User: The target is a VRR-NUC domain-containing protein from an uncultured Caudovirales phage.

Target sequence: MHQFIHVRVPVGKRLPMTVSEKIFQDQVIKVARMQQWLVFHASPSSPRPGVWRSDGNGFPDLVLVSTSVPSRGVIFCELKTAEGKLSAEQEKYARCLINAGIEYHLWRPRDLDAIAARLGRQAKIQ

Starting nanobody, numbered sequentially along the chain: QVQLQESGGGLVQPGGSLRLSCAASGSTFIIFVMGWYRQAPGKQRELVAAILIIGLTDYADSVKGRFTISRDNAKNTVYLQMNSLKPEDTAVYYCTAYVLSTKTGYWGQGTQVTVSS

Folding the sequences together gives this model.
């Protein structure tokens, strides 16, 4: 028996992404707030079932607004698991926002390094 | 240009309440975000609360459950209802407004809030 047991991903078969959308969302929110972005959730907060969909079917999960570095601007983003897809309504919002010249991202857990770079105080794309 | 006028600051005892108001005037801009920051002596300016034009909010953890932000889009006015005030809330409170199309933020002159027994 080996004295160390390492969890390995088998060759030729990927493990499913196990990071829940909520865990991923919480990570993105934490990074954004640490980097002095305002974070606006589109998540329903109503206690009544069904009412929480009335605010905007397909609206992106987060709106991030830079306060300390205004040139970082505003980002609308949708957060999905590795295999998640945009609904038709989400895709329509994405297309309209992009056409209006507003920065939009579909982000997945594998994007965490790019997310951190974009949200950093020295983001150079602005 | 957007001009911001705060009102409602003052002196209050711990556990008391104040309501801040901030009216934006000037050009006919659509103000995407309105909000409040505060700065205590010797500290950096920090977020208190902000509200998006569609009504979504963000709050500092230190004020959640005690402060409520709201806005009247027709009047370009933002309000901050401050309840259960603590000495730690003593600061100059600054109104802010952000115009998305120009990526320009505006700041008011500030209003003093003092919480002292």
């Amino acid at each position: 028996m080996h004295q160390f047991i390492h969890v390995r991903v088998p060759v030729g078969k990927r493990l499913p992404m196990t990071v829940s959308e909520k865990i991923f969302q919480d990570q993105v929110i934490k990074v954004a707030r640490m980097q002095q972005w305002l974070v606006f959730h589109a998540s329903p907060s109503s206690p009544r079932p069904g009412v929480w969909r009335s605010d905007g079917n397909g609206f992106p999960d987060l709106v991030l607004v830079s306060t300390s570095v205004p040139s970082r601007g505003v980002i609308f983003c949708e957060l999905k698991t590795a295999e998640g897809k945009l609904s038709a309504e989400q895709e329509k919002y994405a297309r309209c926002l992009i056409n209006a010249g507003i920065e939009y991202h579909l982000w997945r857990p594998r994007d965490l390094d790019a997310i951190a770079a974009r949200l950093g105080r020295q983001a150079k794309i602005q | 240009q957007v001009q911001l006028q705060e009102s409602g600051g003052g002196l209050v005892q711990p556990g008391g309440s104040l309501r801040l108001s901030c009216a934006a005037s000037g050009s006919t801009f659509i103000i995407f975000v309105m909000g409040w920051y505060r700065q205590a002596p010797g500290k950096q300016r920090e977020l208190v609360a902000a509200i998006l034009i569609i009504g979504l909010t963000d709050y500092a953890d230190s004020v959640k459950g005690r402060f409520t932000i709201s806005r009247d889009n027709a009047k370009n006015t933002v309000y901050l209802q401050m309840n259960s005030l603590k000495p730690e809330d003593t600061a100059v409170y600054y109104c802010t407004a952000y115009v998305l199309s120009t990526k320009t933020g505006y700041w008011g002159q500030g209003t003093q809030v003092t919480v002292s027994s």

Reply: Every structure and outcome here is computed; none is measured.

User: What happens with lysine in place of the binder's Leu52 and isoleucine in place of Leu100?

Reply: Predicted binding is greatly reduced. Leu52, in CDR2, rests on the target's Phe40 and Val63, and Leu100, in CDR3, on its Val74. The mutant cannot be placed reliably. Burying a charge is a plausible cause, though neither mutation is isolated.

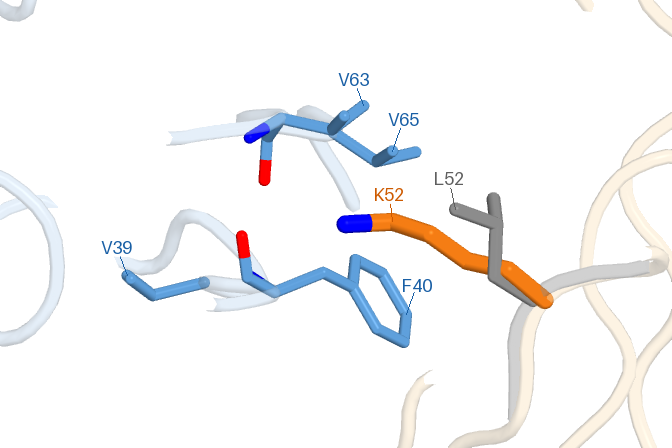
Lysine (orange) in place of Leu52 (gray), overlaid on the incumbent's pose near target Phe40 and Val63 (blue). The close-ups each come from a single predicted structure, whose polar contacts are dashed; the description keeps to bonds found in a majority of the models.

User: And phenylalanine in place of Leu52, with histidine in place of Lys103?

Reply: The pair is predicted to be very harmful, leaving no dependable pose. Lys103, in CDR3, only grazes target Pro70, so the likelier problem is a ring too bulky for leucine's space.

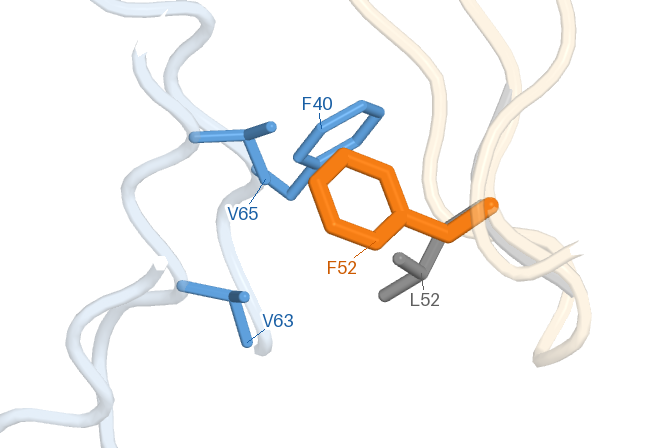
Phenylalanine in place of Leu52, overlaid near target Phe40, Val63 and Val65.

User: What about glycine in place of both Asp58 and Lys103?

Reply: Predicted binding is reduced. Asp58, in CDR2, forms a salt bridge with target Arg33 and a hydrogen bond to the backbone of target Val39. The new pose is uncertain, but glycine has no side chain to supply either.

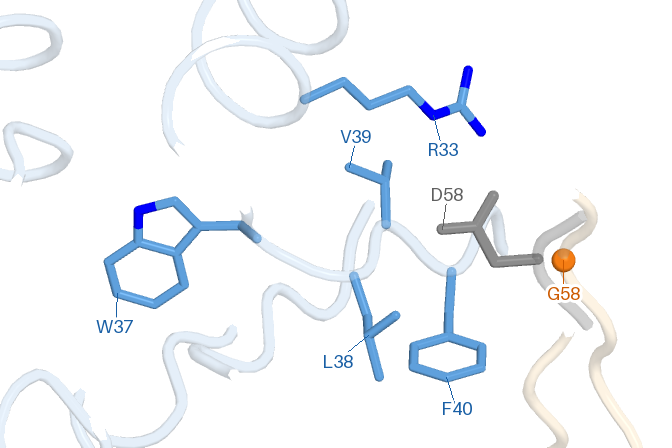
Glycine in place of Asp58, overlaid near target Arg33 and Val39.

User: Arginine in place of Lys103, alone?

Reply: Predicted binding is greatly improved, and this design becomes the incumbent. Arginine only brushes target Pro70 and Gly73, which hardly explains the gain. The interface may settle more snugly: binder Phe32 now also reaches target Val65 and Val74, and Asp58 meets target Phe40.

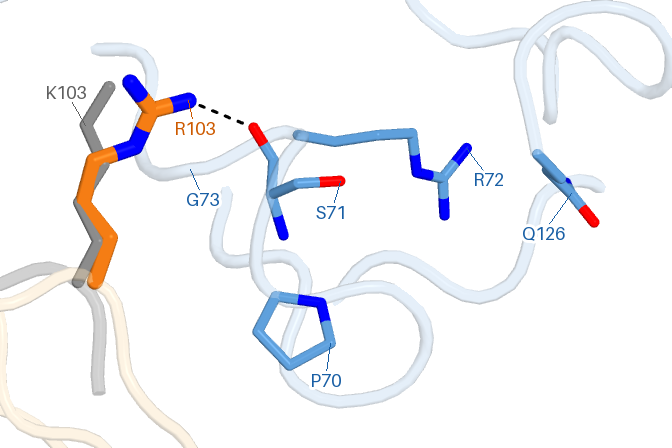
Arginine in place of Lys103, near target Pro70 and Gly73.

User: Asparagine in place of Val33?

Reply: This is predicted to be strongly deleterious. Val33, in CDR1, sits against the target's Phe40 and Val65. The mutant has no trustworthy pose, perhaps because an amide finds no hydrogen-bond partners among those side chains.

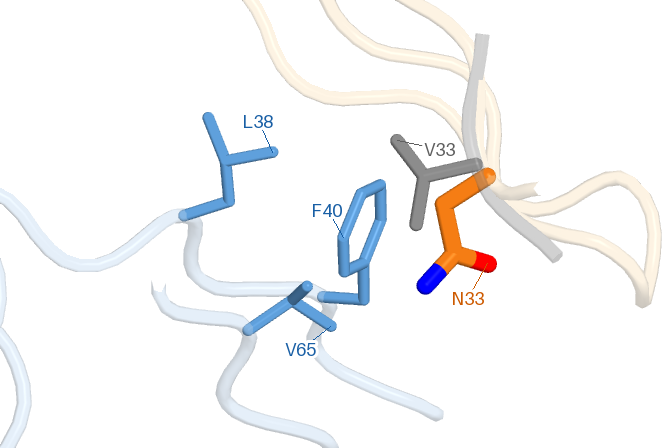
Asparagine in place of Val33, overlaid near target Phe40 and Val65.

User: How about tyrosine in place of Phe32, glutamine in place of Leu52 and threonine in place of Ile54?

Reply: Predicted binding is sharply reduced. Phe32, in CDR1, nestles among target Val63, Val65, Val74 and Phe76, while Leu52 and Ile54 cover target Phe40, Val63 and Phe59. All three mutations bring polar groups to a greasy surface, which may be why no clear pose emerges.

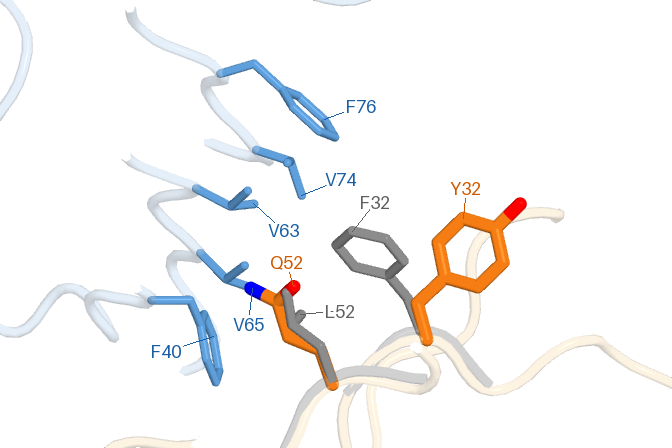
Tyrosine in place of Phe32 and glutamine in place of Leu52, overlaid near target Phe40, Val63 and Phe76.

User: Glycine in place of Ile54?

Reply: It is predicted to be neutral, and the incumbent stays. This CDR2 position loses its contact with target Phe59, suggesting that the contact is dispensable.

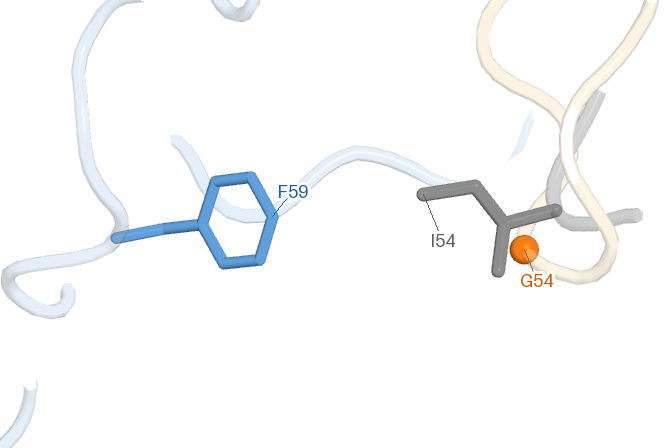
Glycine in place of Ile54, near target Phe59.

User: What of alanine in place of Val33, glutamine in place of Thr104 and serine in place of Gly105?

Reply: Together they are predicted to be beneficial, and all three carry forward. Ala33 gives up target Phe40 but keeps Val65 and, unlike asparagine, is nonpolar. In CDR3, Gln104 skims target Pro70, where threonine had no lasting contact. Gly105 only skimmed that proline, whereas Ser105 leans on target Thr67. Binder Trp107 also gains Thr67, while Tyr37 and Tyr98 lose it. No single mutation can be credited.

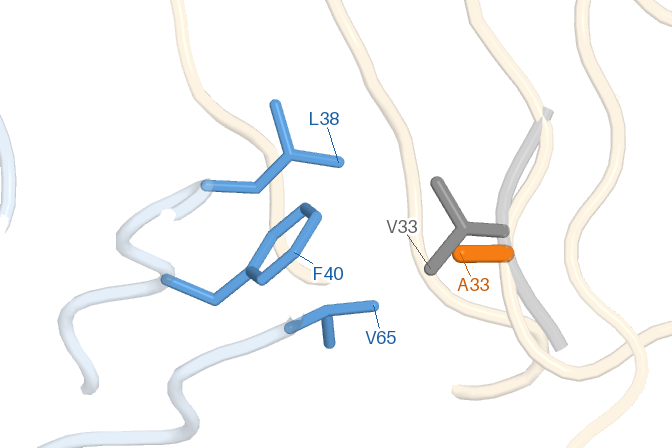
Alanine in place of Val33, near target Phe40 and Val65.

User: Tyrosine in place of Asp58?

Reply: Predicted binding is much reduced, with no reliable placement. A large neutral ring cannot keep the salt bridge to target Arg33, and may crowd target Val39.

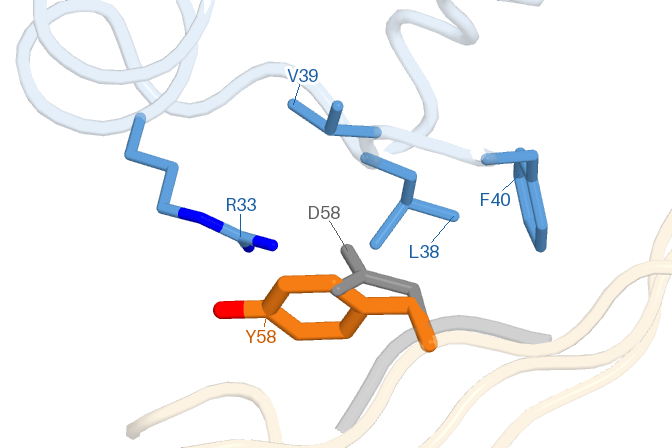
Tyrosine in place of Asp58, overlaid near target Arg33 and Val39.

User: Aspartate in place of Ser105?

Reply: That mutation is predicted to be very harmful. Serine fits against target Thr67, where a carboxylate might lose its water without gaining a countercharge. The mutant's own contacts are too uncertain to read.

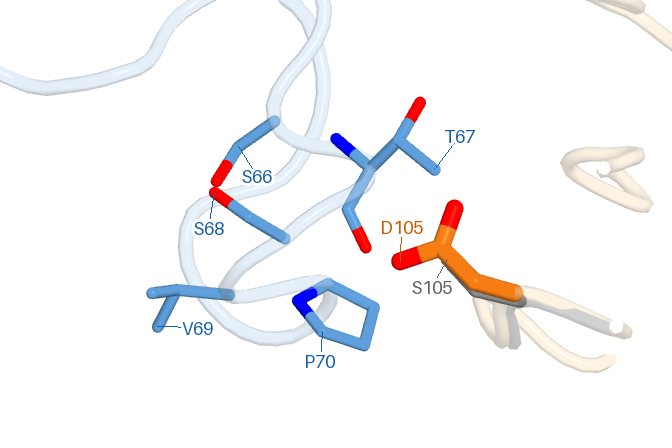
Aspartate in place of Ser105, overlaid near target Thr67 and Pro70.

User: Valine in place of Thr57?

Reply: Predicted binding is essentially unchanged, so threonine stays. Either side chain at this CDR2 position merely grazes target Phe40. Framework Tyr37 regains its hydrogen bond to target Thr67, without evident benefit.

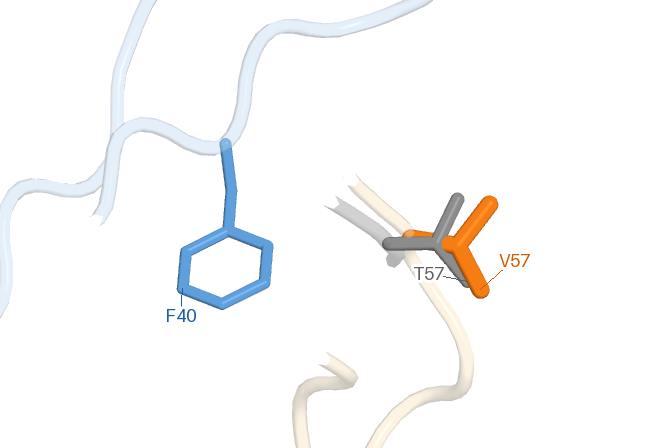
Valine in place of Thr57, near target Phe40.

User: Leucine in place of Thr102, with lysine in place of Arg103?

Reply: The pair is predicted to be helpful and gives a new incumbent. Position 102 has no persistent target contact before or after. Arg103 only brushed target Ser71 and Ile125, whereas lysine settles against target Gly73. Arginine was favored earlier, so either the changed CDR3 alters that preference or leucine helps indirectly.

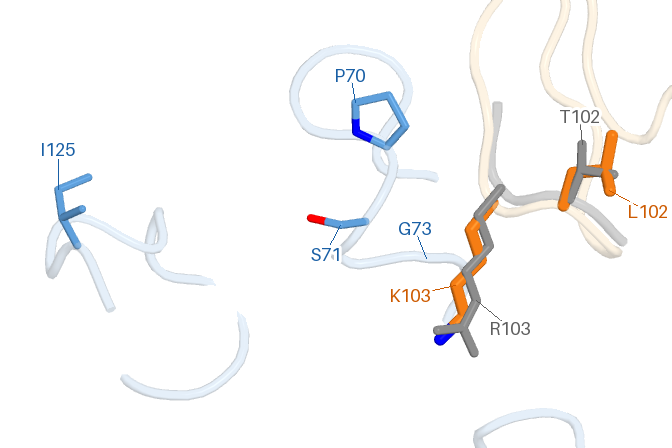
Leucine in place of Thr102 and lysine in place of Arg103, near target Ser71, Gly73 and Ile125.

User: Leucine in place of Ile54, tyrosine in place of Asp58 and isoleucine in place of Thr96?

Reply: Predicted binding is greatly reduced, and the pose is unresolved. In the incumbent, Ile54 touches target Phe59, and Thr96 of CDR3 touches target Thr67. Tyrosine at 58, which forfeits the salt bridge, was damaging alone and could account for this.

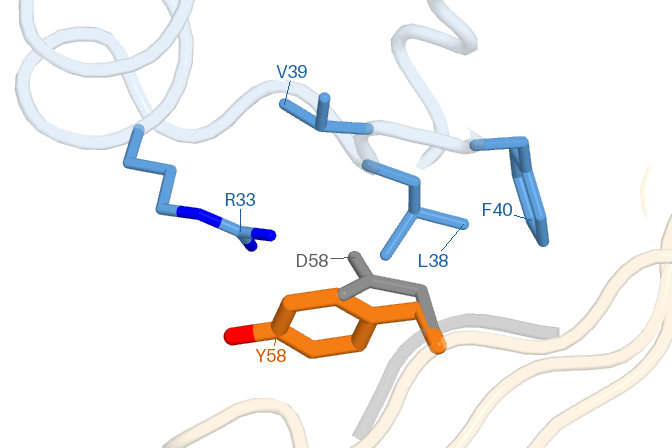
Tyrosine in place of Asp58, overlaid near target Arg33, Val39 and Phe40.

User: Isoleucine in place of Leu52, tyrosine in place of Thr96 and glutamate in place of Leu100?

Reply: The combination is predicted to be deleterious. All three positions keep their partners, and Tyr96 adds target Leu38. However, Glu100 sets a charge against the target's nonpolar Val74, a possible cost. Binder Tyr98 also loses target Gly73, and Ser105 loses target Pro70.

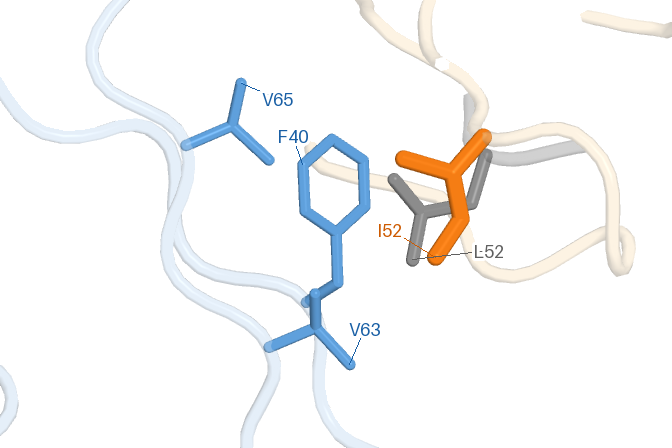
Isoleucine in place of Leu52, near target Phe40 and Val63.

User: Isoleucine in place of Leu52, glutamate in place of Leu56 and asparagine in place of Asp58?

Reply: Here predicted binding is severely reduced. Ile52 keeps leucine's contacts. Glu56, in CDR2, stays on target Phe40 but trades Ala42 for a hydrogen bond to Ser43. Asn58 retains the bond to target Val39 but loses the salt bridge, a likely contributor. Binder Ala50, Tyr98 and Ser105 also shed contacts.

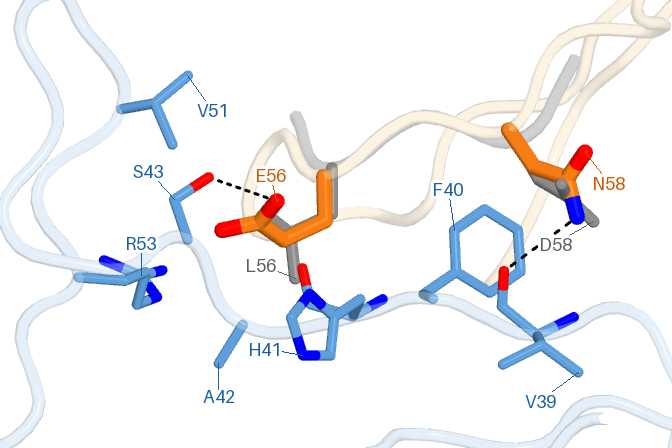
Glutamate in place of Leu56 and asparagine in place of Asp58, near target Val39, Phe40 and Ser43.

User: Which design is best overall?

Reply: The incumbent carrying Ala33, Leu102, Gln104 and Ser105, whose predicted binding is greatly improved over the start: QVQLQESGGGLVQPGGSLRLSCAASGSTFIIFAMGWYRQAPGKQRELVAAILIIGLTDYADSVKGRFTISRDNAKNTVYLQMNSLKPEDTAVYYCTAYVLSLKQSYWGQGTQVTVSS

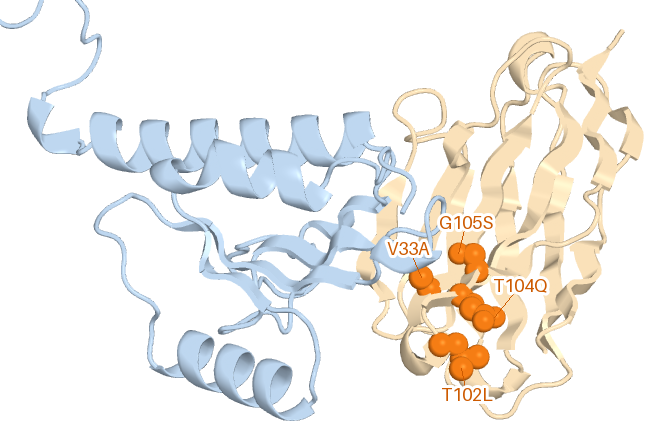
The final complex, with the target pale blue, the binder pale orange and side chains that differ from the start as orange spheres.

User: What does this target want from a binder?

Reply: The predictions favor nonpolar cover for the target's strand residues Leu38, Phe40, Val63, Val65, Val74 and Phe76, supplied by binder Phe32, Leu47, Ala50, Leu52, Leu56, Tyr98 and Leu100. They also favor aspartate at binder position 58, facing target Arg33, a small nonpolar residue at 33, and a small uncharged one at 105, beside target Thr67.

Binder positions 54 and 57 look tolerant, while the choice between lysine and arginine at 103 may depend on its neighbors. The predictions disfavor asparagine at 33, aspartate at 105, and every design that replaces Leu52 or Asp58, though most of those carry other mutations too.